# Shaping a minibinder for Bordetella pertussis Ribonuclease 3

The target, the RNase III domain of Ribonuclease 3: LATLETRLDHRFGDKALLEQALTHRSHGARHNERLEFLGDSVLNFVVAAMLFERYGKLDEGDLSRLRANLVKQASLADIAQRLDLSQYLRLGEGELKSGGFRRPSILADTVEALFGAVFLDAG

The starting binder, 67 residues long: MSEFVRRLGSAGSRTVLRIFERLNLERAPELEEQIDEQLRAAGYDPDDNPDRMDFREMYEAVDRELR

Predicted complex (target, then binder):
């Protein structure tokens, strides 16, 4: 996990948050779905704020379309690949056998959960 | 730009943005081109914003506030 923290450029004070973010619900009860829920909101907020500052001439509709492009599943799955995230996922046996660690939806959800965990850990 | 980072309000928000921007920095040329294409398709000139910051500049501004 230290290698993942280095790739994130964030050292968790609460390592349990990091472990939870990496845990798919197929693996166990302390899974990442609530972190994903939080992370989705946090990411949309900070990206919206960034776009608002960067593109002061764009109207709301265009800002919304840009934000959607930056945070859509394909974009988050690409981020997951740059983090080499698949090796850290905790999947249940059935999900593992079906290649779940390569599934874009699981990878994107995990990225959102990681941002939720970072948000809570950094305060 | 440091006023922008202060307006985010929390260390958590600023840390998430810093990490998001750094990870996009590895993708910056491709992402900047995709954004520019989207802007042109919507009728905007991407070069008509002299105050804009690219991903590297924004990452550096956020990183300074968090050190």
């Amino acid at each position: 996990l230290a290698t993942l923290e280095t790739r994130l450029d964030h050292r968790f004070g609460d390592k349990a948050l990091l472990e939870q973010a990496l845990t798919h619900r197929s693996h166990g009860a302390r899974h990442n779905e609530r972190l994903e829920f939080l992370g989705d909101s946090v990411l949309n907020f900070v990206v919206a704020a960034m776009l608002f500052e960067r593109y002061g001439k764009l109207d709301e509709g265009d800002l919304s379309r840009l934000r959607a492009n930056l945070v859509k599943q394909a974009s988050l799955a690409d981020i997951a690949q740059r983090l080499d995230l698949s090796q850290y996922l905790r999947l249940g046996e059935g999900e593992l056998k079906s290649g779940g660690f390569r599934r874009p939806s699981i990878l994107a959800d995990t990225v959102e959960a990681l941002f939720g965990a970072v948000f809570l850990d950094a305060g | 730009m440091s006023e922008f980072v202060r307006r985010l309000g929390s260390a958590g928000s600023r840390t998430v943005l810093r990490i998001f921007e750094r990870l996009n920095l590895e993708r910056a040329p491709e992402l900047e081109e995709q954004i520019d294409e989207q802007l042109r398709a919507a009728g905007y000139d991407p070069d008509d914003n002299p105050d804009r910051m690219d991903f590297r500049e924004m990452y550096e501004a956020v990183d300074r506030e968090l050190r």

The site is mostly helical. Its hydrophobic center includes target Val46, Val47, Met50 and Phe115, which meet the binder's second helix. The third helix lies against target Tyr55, Leu58 and Leu66, while target Arg54, Asp78 and Arg82 add charge around the edges.

All structures and effects here come from a structure prediction model, and real binding may differ. Each round compares a variant with the template, the best design up to that point. Substitutions are always in the binder.

## Helix packing along the hydrophobic face

Problem: Does the Gly12Leu and Arg52Val variant bind less well than the template?

Solution: Yes, it is predicted to bind less well. In the template, Gly12 grazes target Phe119, Ala122 and Gly123, and Arg52 rests on target Tyr55, close to the like charge of target Arg54. The variant has no reliable modelled pose. Crowding at position 12 is plausible, but either substitution could be responsible.

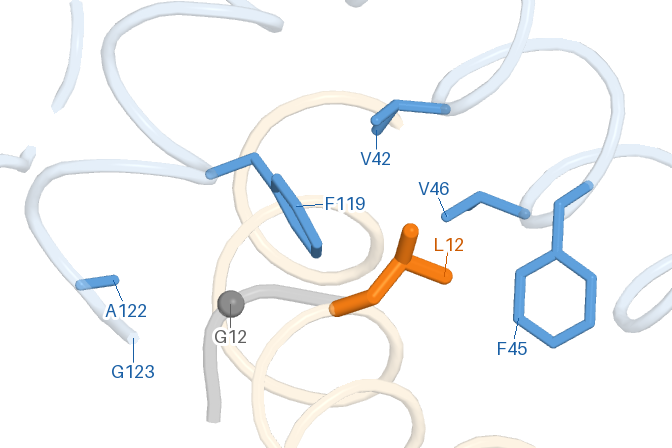
Gly12Leu, with the old side chain in gray, the new one in orange, and target residues including Phe119, Ala122 and Gly123 in blue. Dashes in these pictures mark polar contacts in a single prediction; some don't hold up in repeat predictions, and the text doesn't count them.

Problem: Does pairing Arg7Asn with Gly12Ile help or hurt?

Solution: It hurts predicted binding. Binder Arg7 only brushes target Glu53, and the variant cannot be placed with confidence. Both pairs so far put bulk where glycine has no side chain, which suggests limited room, though neither tests that alone.

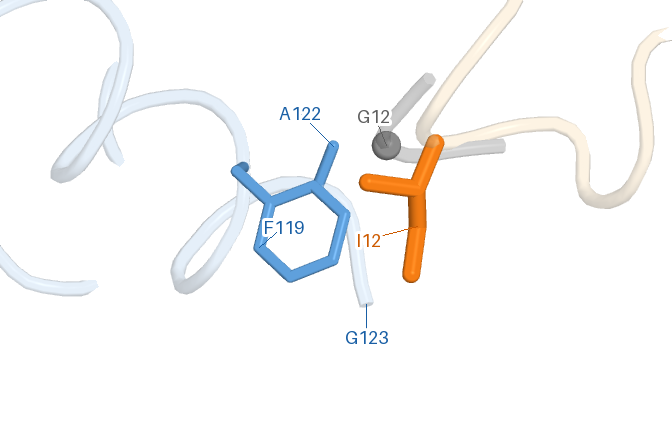
Gly12Ile beside target Phe119, Ala122 and Gly123.

Problem: Real talk, is Ile35Val bad news for binding?

Solution: No, the prediction is neutral, so the template stays. Valine is one carbon smaller than isoleucine yet still reaches target Tyr55 and Leu66, so that carbon seems dispensable.

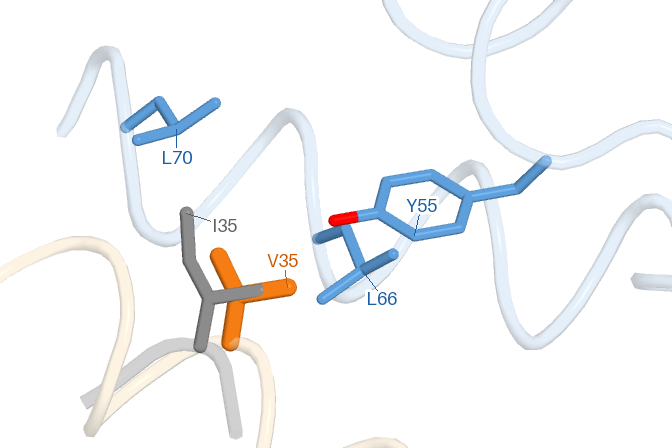
Ile35Val with target Tyr55, Leu66 and Leu70.

Problem: What does Val16Ala do to the binder's affinity?

Solution: Nothing meaningful; computed affinity holds steady. Val16 nestles among target Val42, Phe115, Val118 and Phe119, whereas alanine reaches only Phe115. The contacts do not explain why this loss is tolerated. With no gain, the template keeps valine.

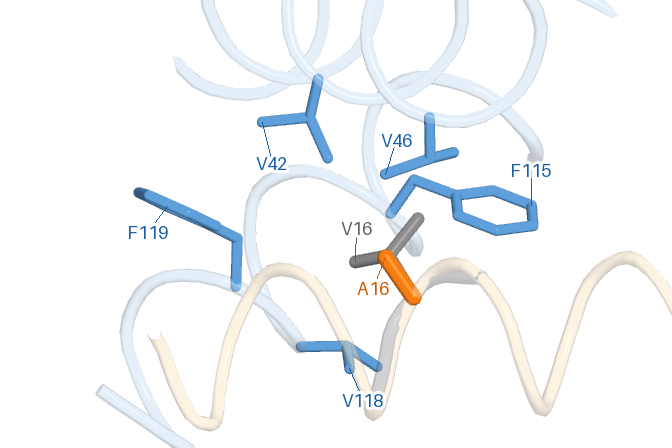
Val16Ala among target Val42, Val46, Phe115, Val118 and Phe119.

Problem: Does the Phe20Trp variant bind less well than the template?

Solution: No, it is predicted to bind better, and it becomes the template. Phe20, on the second helix, sits against target Leu43, Val47, Ile79 and Phe115. Tryptophan gives up Ile79, keeps the others and extends to target Met50 and Leu70. Binder Ile35 now meets Leu70 too. The larger ring probably fills this hydrophobic hollow more completely.

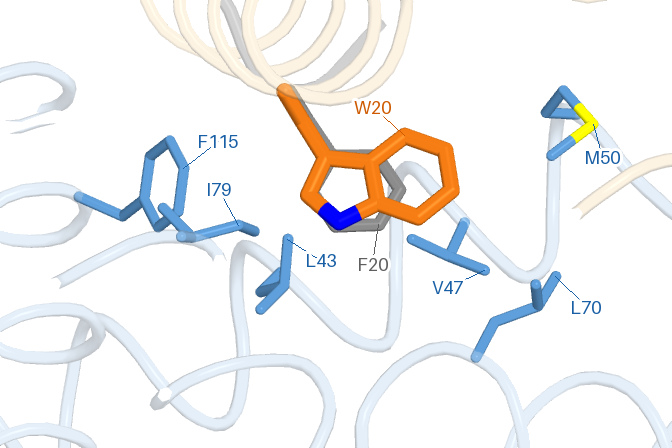
Phe20Trp among target Leu43, Val47, Met50, Leu70, Ile79 and Phe115.

Problem: Does Ala11Arg help or hurt?

Solution: Neither, according to the model, and alanine stays. Early in the second helix, both residues merely skim target Ala122, and the added charge finds no partner.

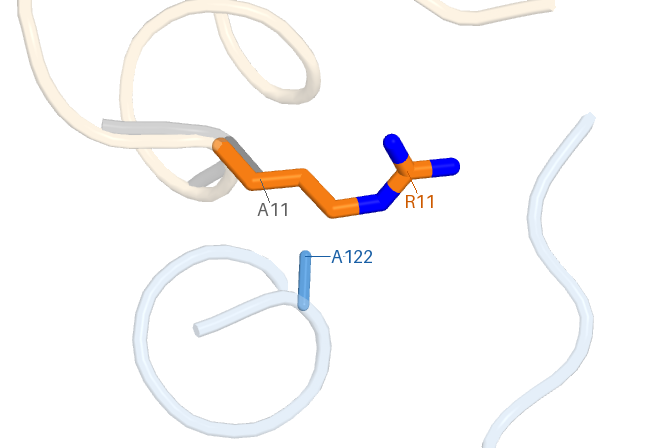
Ala11Arg next to target Ala122.

## The long loop and its flanking helices

Problem: Is Asn49Leu bad news for binding?

Solution: No, it is neutral news in the prediction, and the template is unchanged. In the binder's loop, Asn49 hydrogen-bonds to the backbone of target Arg54. Leucine's side chain cannot do that and leans on target Tyr55 instead, apparently an even trade.

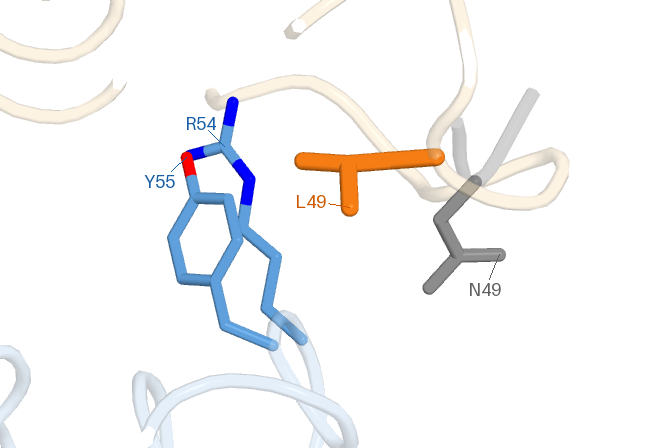
Asn49Leu with target Arg54 and Tyr55.

Problem: What do Ile35Gln and Asn49Ser together do to affinity?

Solution: They lower predicted affinity, and neither is kept. The template's Ile35 touches target Tyr55, Leu66 and Leu70, while Asn49 bonds to the target backbone. A longer polar residue at 35 or a shorter one at 49 might disturb these contacts, but the variant's pose is too uncertain to tell.

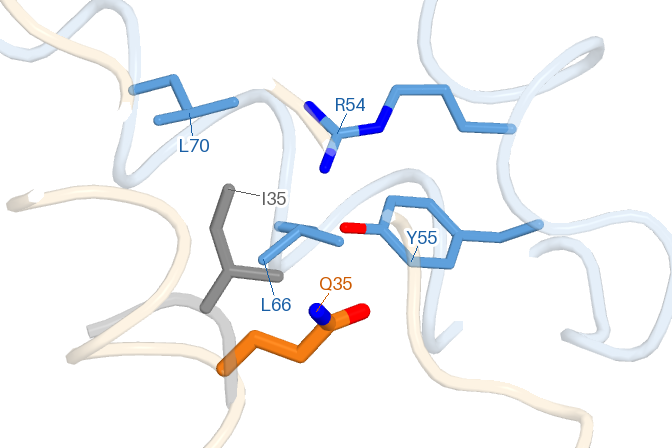
Ile35Gln, with the variant laid onto the earlier design's pose, near target Arg54, Tyr55, Leu66 and Leu70.

Problem: Does the Tyr59Arg variant bind less well than the template?

Solution: Yes, it is expected to bind less well, so tyrosine stays. Tyr59, on the fourth helix, makes only glancing contact with target Asp9, and the variant yields no trustworthy pose. The contacts leave this result unexplained, though the ring might support the binder's own fold.

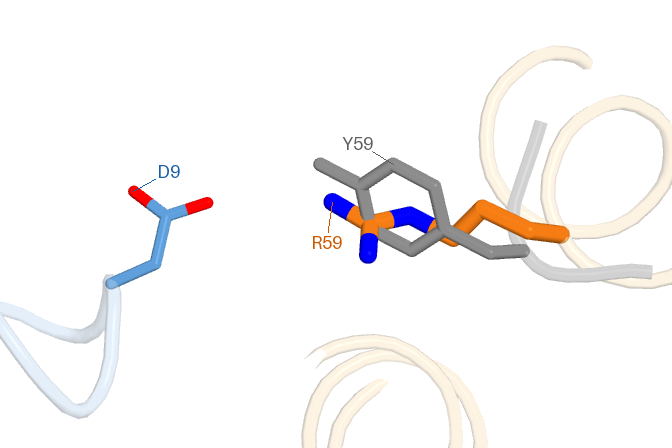
Tyr59Arg near target Asp9.

Problem: Does Glu32Gln help or hurt?

Solution: Neither; modelled binding is about the same, and the template stands. Glu32, on the third helix, forms a salt bridge with target Arg54, while neutral glutamine has no lasting target contact. That bridge seems to add little, as is common where water competes for the charges.

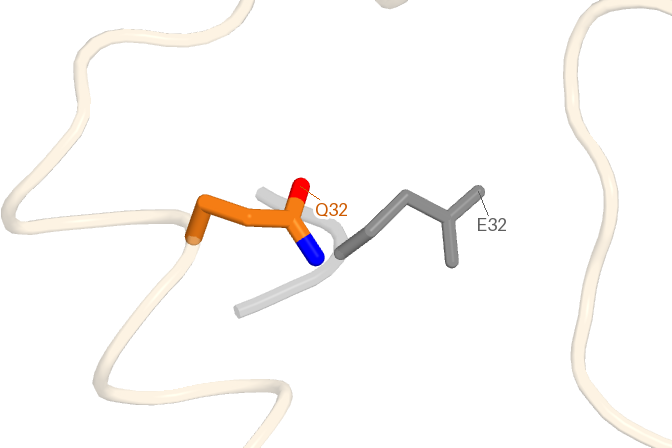
Glu32Gln, with the old binder laid onto the new pose and no target residue close enough to draw.

## Around target Met50 and Leu70

Problem: Real talk, is Glu21Leu bad news for binding?

Solution: No, good news: predicted binding rises sharply, and Leu21 joins the template. Both side chains only graze target Met50 from the second helix. Elsewhere, binder Arg52 gains a hydrogen bond to target Tyr55, and binder Met58 settles against target Arg54. Direct contact hardly explains so large a gain. Leucine may suit the nonpolar surroundings better than a charge does, or it may steady the binder's fold.

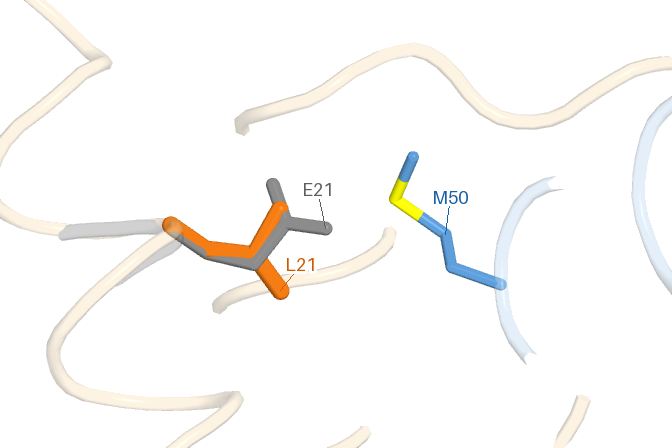
Glu21Leu beside target Met50.

Problem: What do Leu31Phe and Phe55Asp do to affinity?

Solution: They lower computed affinity greatly, and both are dropped. Leu31 and Phe55 have only marginal target contacts, whereas Phe31 presses on target Leu70 and Asp55 forms a salt bridge with target Arg54. However, binder Glu26 and Arg27 lose their bridges to target Arg82 and Asp78, respectively. Swapping an aromatic ring for a charge might unsettle the binder, as might extra bulk at 31; this round cannot separate the two.

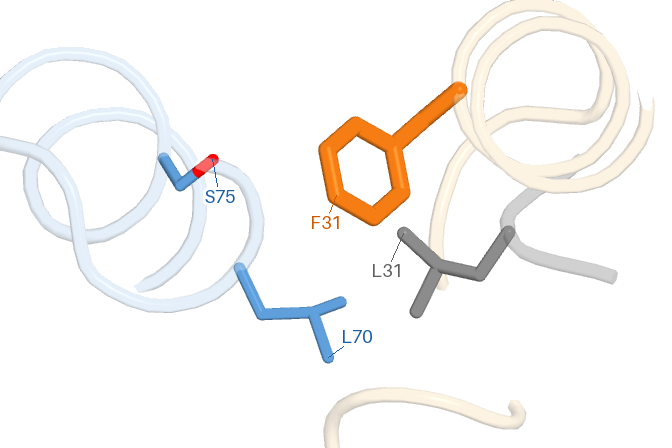
Leu31Phe, with the old binder laid onto the new pose, near target Leu70 and Ser75.

Problem: Does the Ala11Arg and Ile35Asn variant bind less well than the template?

Solution: No, it binds better in the model, and both substitutions carry forward. Arg11, like alanine, just brushes target Ala122. Asn35 keeps isoleucine's contact with target Leu66 but leaves target Tyr55. Nearby, binder Leu31 meets target Leu70, and binder Gln34 replaces Gln38 in hydrogen-bonding to target Asn69, so the third helix may be seated differently. Ala11Arg alone is neutral on an earlier template, but Ile35Asn has no solo test, so the credit stays with the pair.

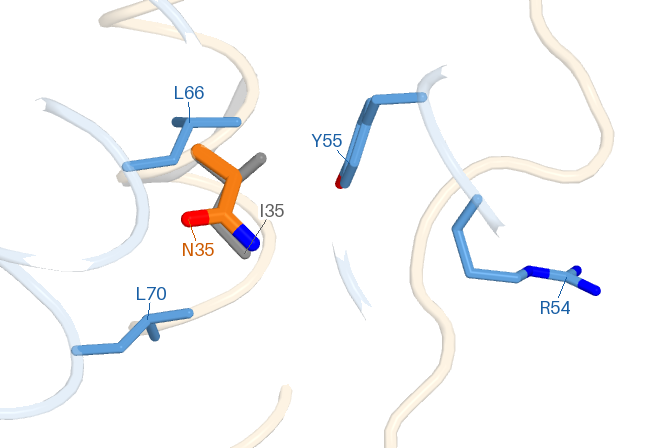
Ile35Asn with target Arg54, Tyr55, Leu66 and Leu70.

## The charged rim and its neighbors

Problem: Does Arg27Glu help or hurt?

Solution: It hurts in the prediction, so arginine stays. This loop residue forms a salt bridge with target Asp78 while lying near the like charge of target Arg82. Glutamate pairs with Arg82 instead, but the Asp78 bridge goes, and so does binder Glu26's bridge to Arg82. Adjacent acids probably compete for a partner, where an acid and a base each have their own.

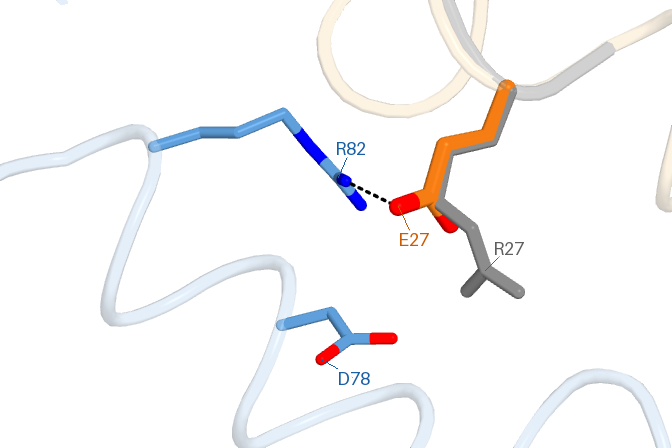
Arg27Glu with target Asp78 and Arg82.

Problem: Is Asn49Leu bad news on the current template?

Solution: No, predicted binding again holds level, and asparagine remains. The hydrogen bond to the backbone of target Arg54 once more gives way to packing against target Tyr55, suggesting that either interaction will serve.

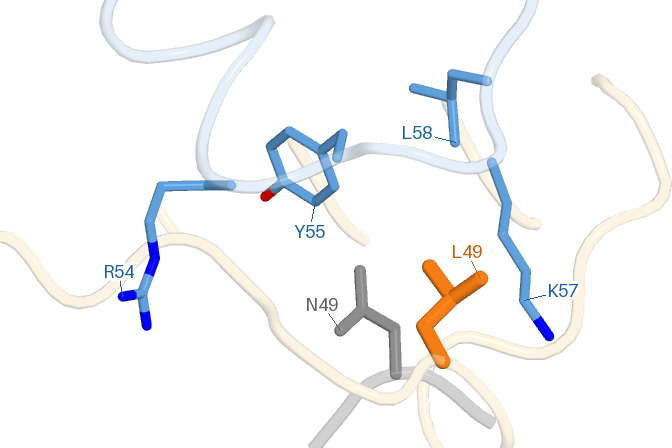
Asn49Leu near target Arg54, Tyr55, Lys57 and Leu58.

Problem: What does Leu21Asn do to affinity?

Solution: It lowers expected affinity steeply, so leucine is retained. Either residue scarcely reaches target Met50, but binder Leu23 loses its backbone hydrogen bond to target Arg82, and binder Met53 leaves target Leu70. With both glutamate and asparagine far behind leucine, nonpolar character probably matters here. Asparagine's poor fit in helices may add to the cost.

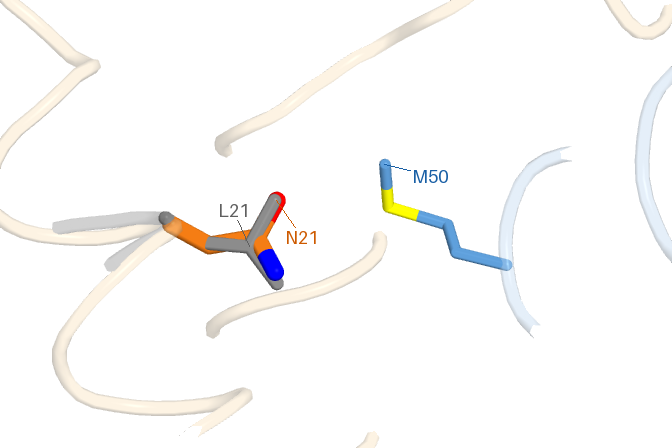
Leu21Asn beside target Met50.

Problem: Does the Asp48Asn variant bind less well than the template?

Solution: Yes, modelled binding is weaker, and aspartate stays. Neither residue holds a consistent target contact in this setting, but neighboring Asn49 loses its bond to the backbone of target Arg54. Aspartate may help indirectly by shaping the binder's loop.

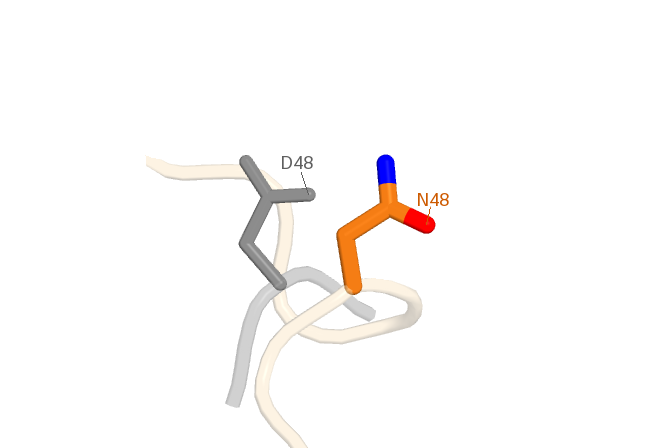
Asp48Asn, with no target residue close enough to draw.

Problem: Does Glu57Pro help or hurt?

Solution: Neither, by the model's estimate, so it is not adopted. Glu57 forms a salt bridge with target Arg54, while proline has no stable target contact. As with Glu32Gln, a bridge to that arginine appears expendable. Proline often breaks helices but may be tolerated this near the start of the fourth.

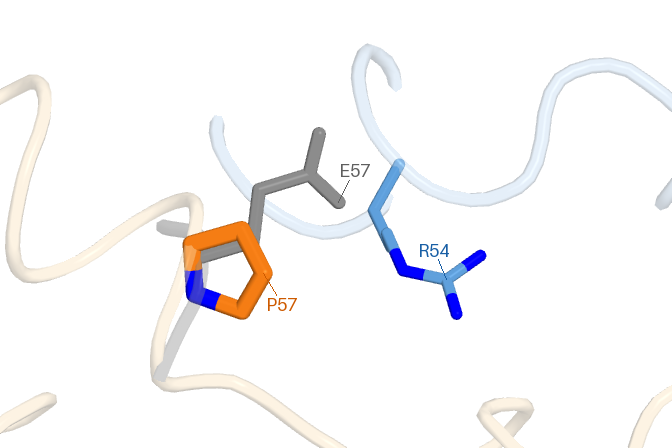
Glu57Pro near target Arg54.

## The whole interface

The best design overall carries Ala11Arg, Phe20Trp, Glu21Leu and Ile35Asn. It is predicted to bind far better than the start, and its interface is modelled with confidence.

Its sequence: MSEFVRRLGSRGSRTVLRIWLRLNLERAPELEEQNDEQLRAAGYDPDDNPDRMDFREMYEAVDRELR

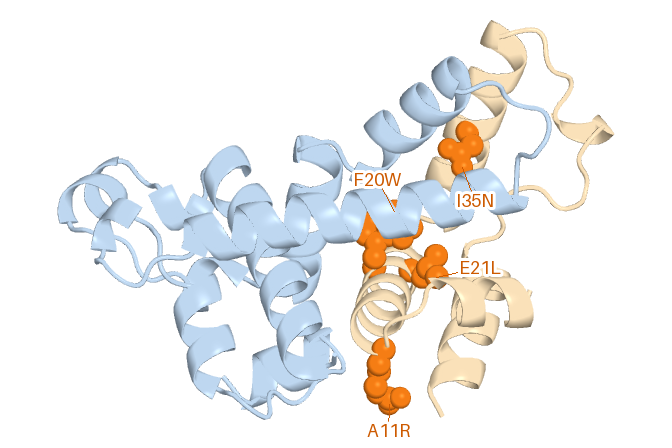
The final complex, with the target in pale blue, the binder in pale orange and side chains that differ from the start as orange spheres.

The predictions favor a binder whose second helix presents a hydrophobic face. That means a large aromatic at position 20, with tryptophan reaching target Leu43, Val47, Met50, Leu70 and Phe115, and a nonpolar, helix-friendly leucine at 21. Binder Val16, Leu17, Ile19 and Leu23 extend that face, although alanine suffices at 16.

On the third helix, Leu31 and Leu39 cover target Leu70, Tyr55 and Leu58. Position 35 accepts isoleucine or valine, and does best as asparagine when paired with Arg11. At the rim, the model prefers binder Glu26 and Arg27 opposite target Arg82 and Asp78. In the long loop it favors aspartate at 48 and accepts asparagine or leucine at 49.

The predictions argue against glutamate or asparagine at binder position 21, charge reversal at 27 and arginine at 59. Bulky residues at 12, Ile35Gln and the Leu31Phe and Phe55Asp combination also deserve caution, though that evidence comes only from paired substitutions. Individual salt bridges to target Arg54 appear optional, so hydrophobic fit at the center and matched charges at target Asp78 and Arg82 take priority.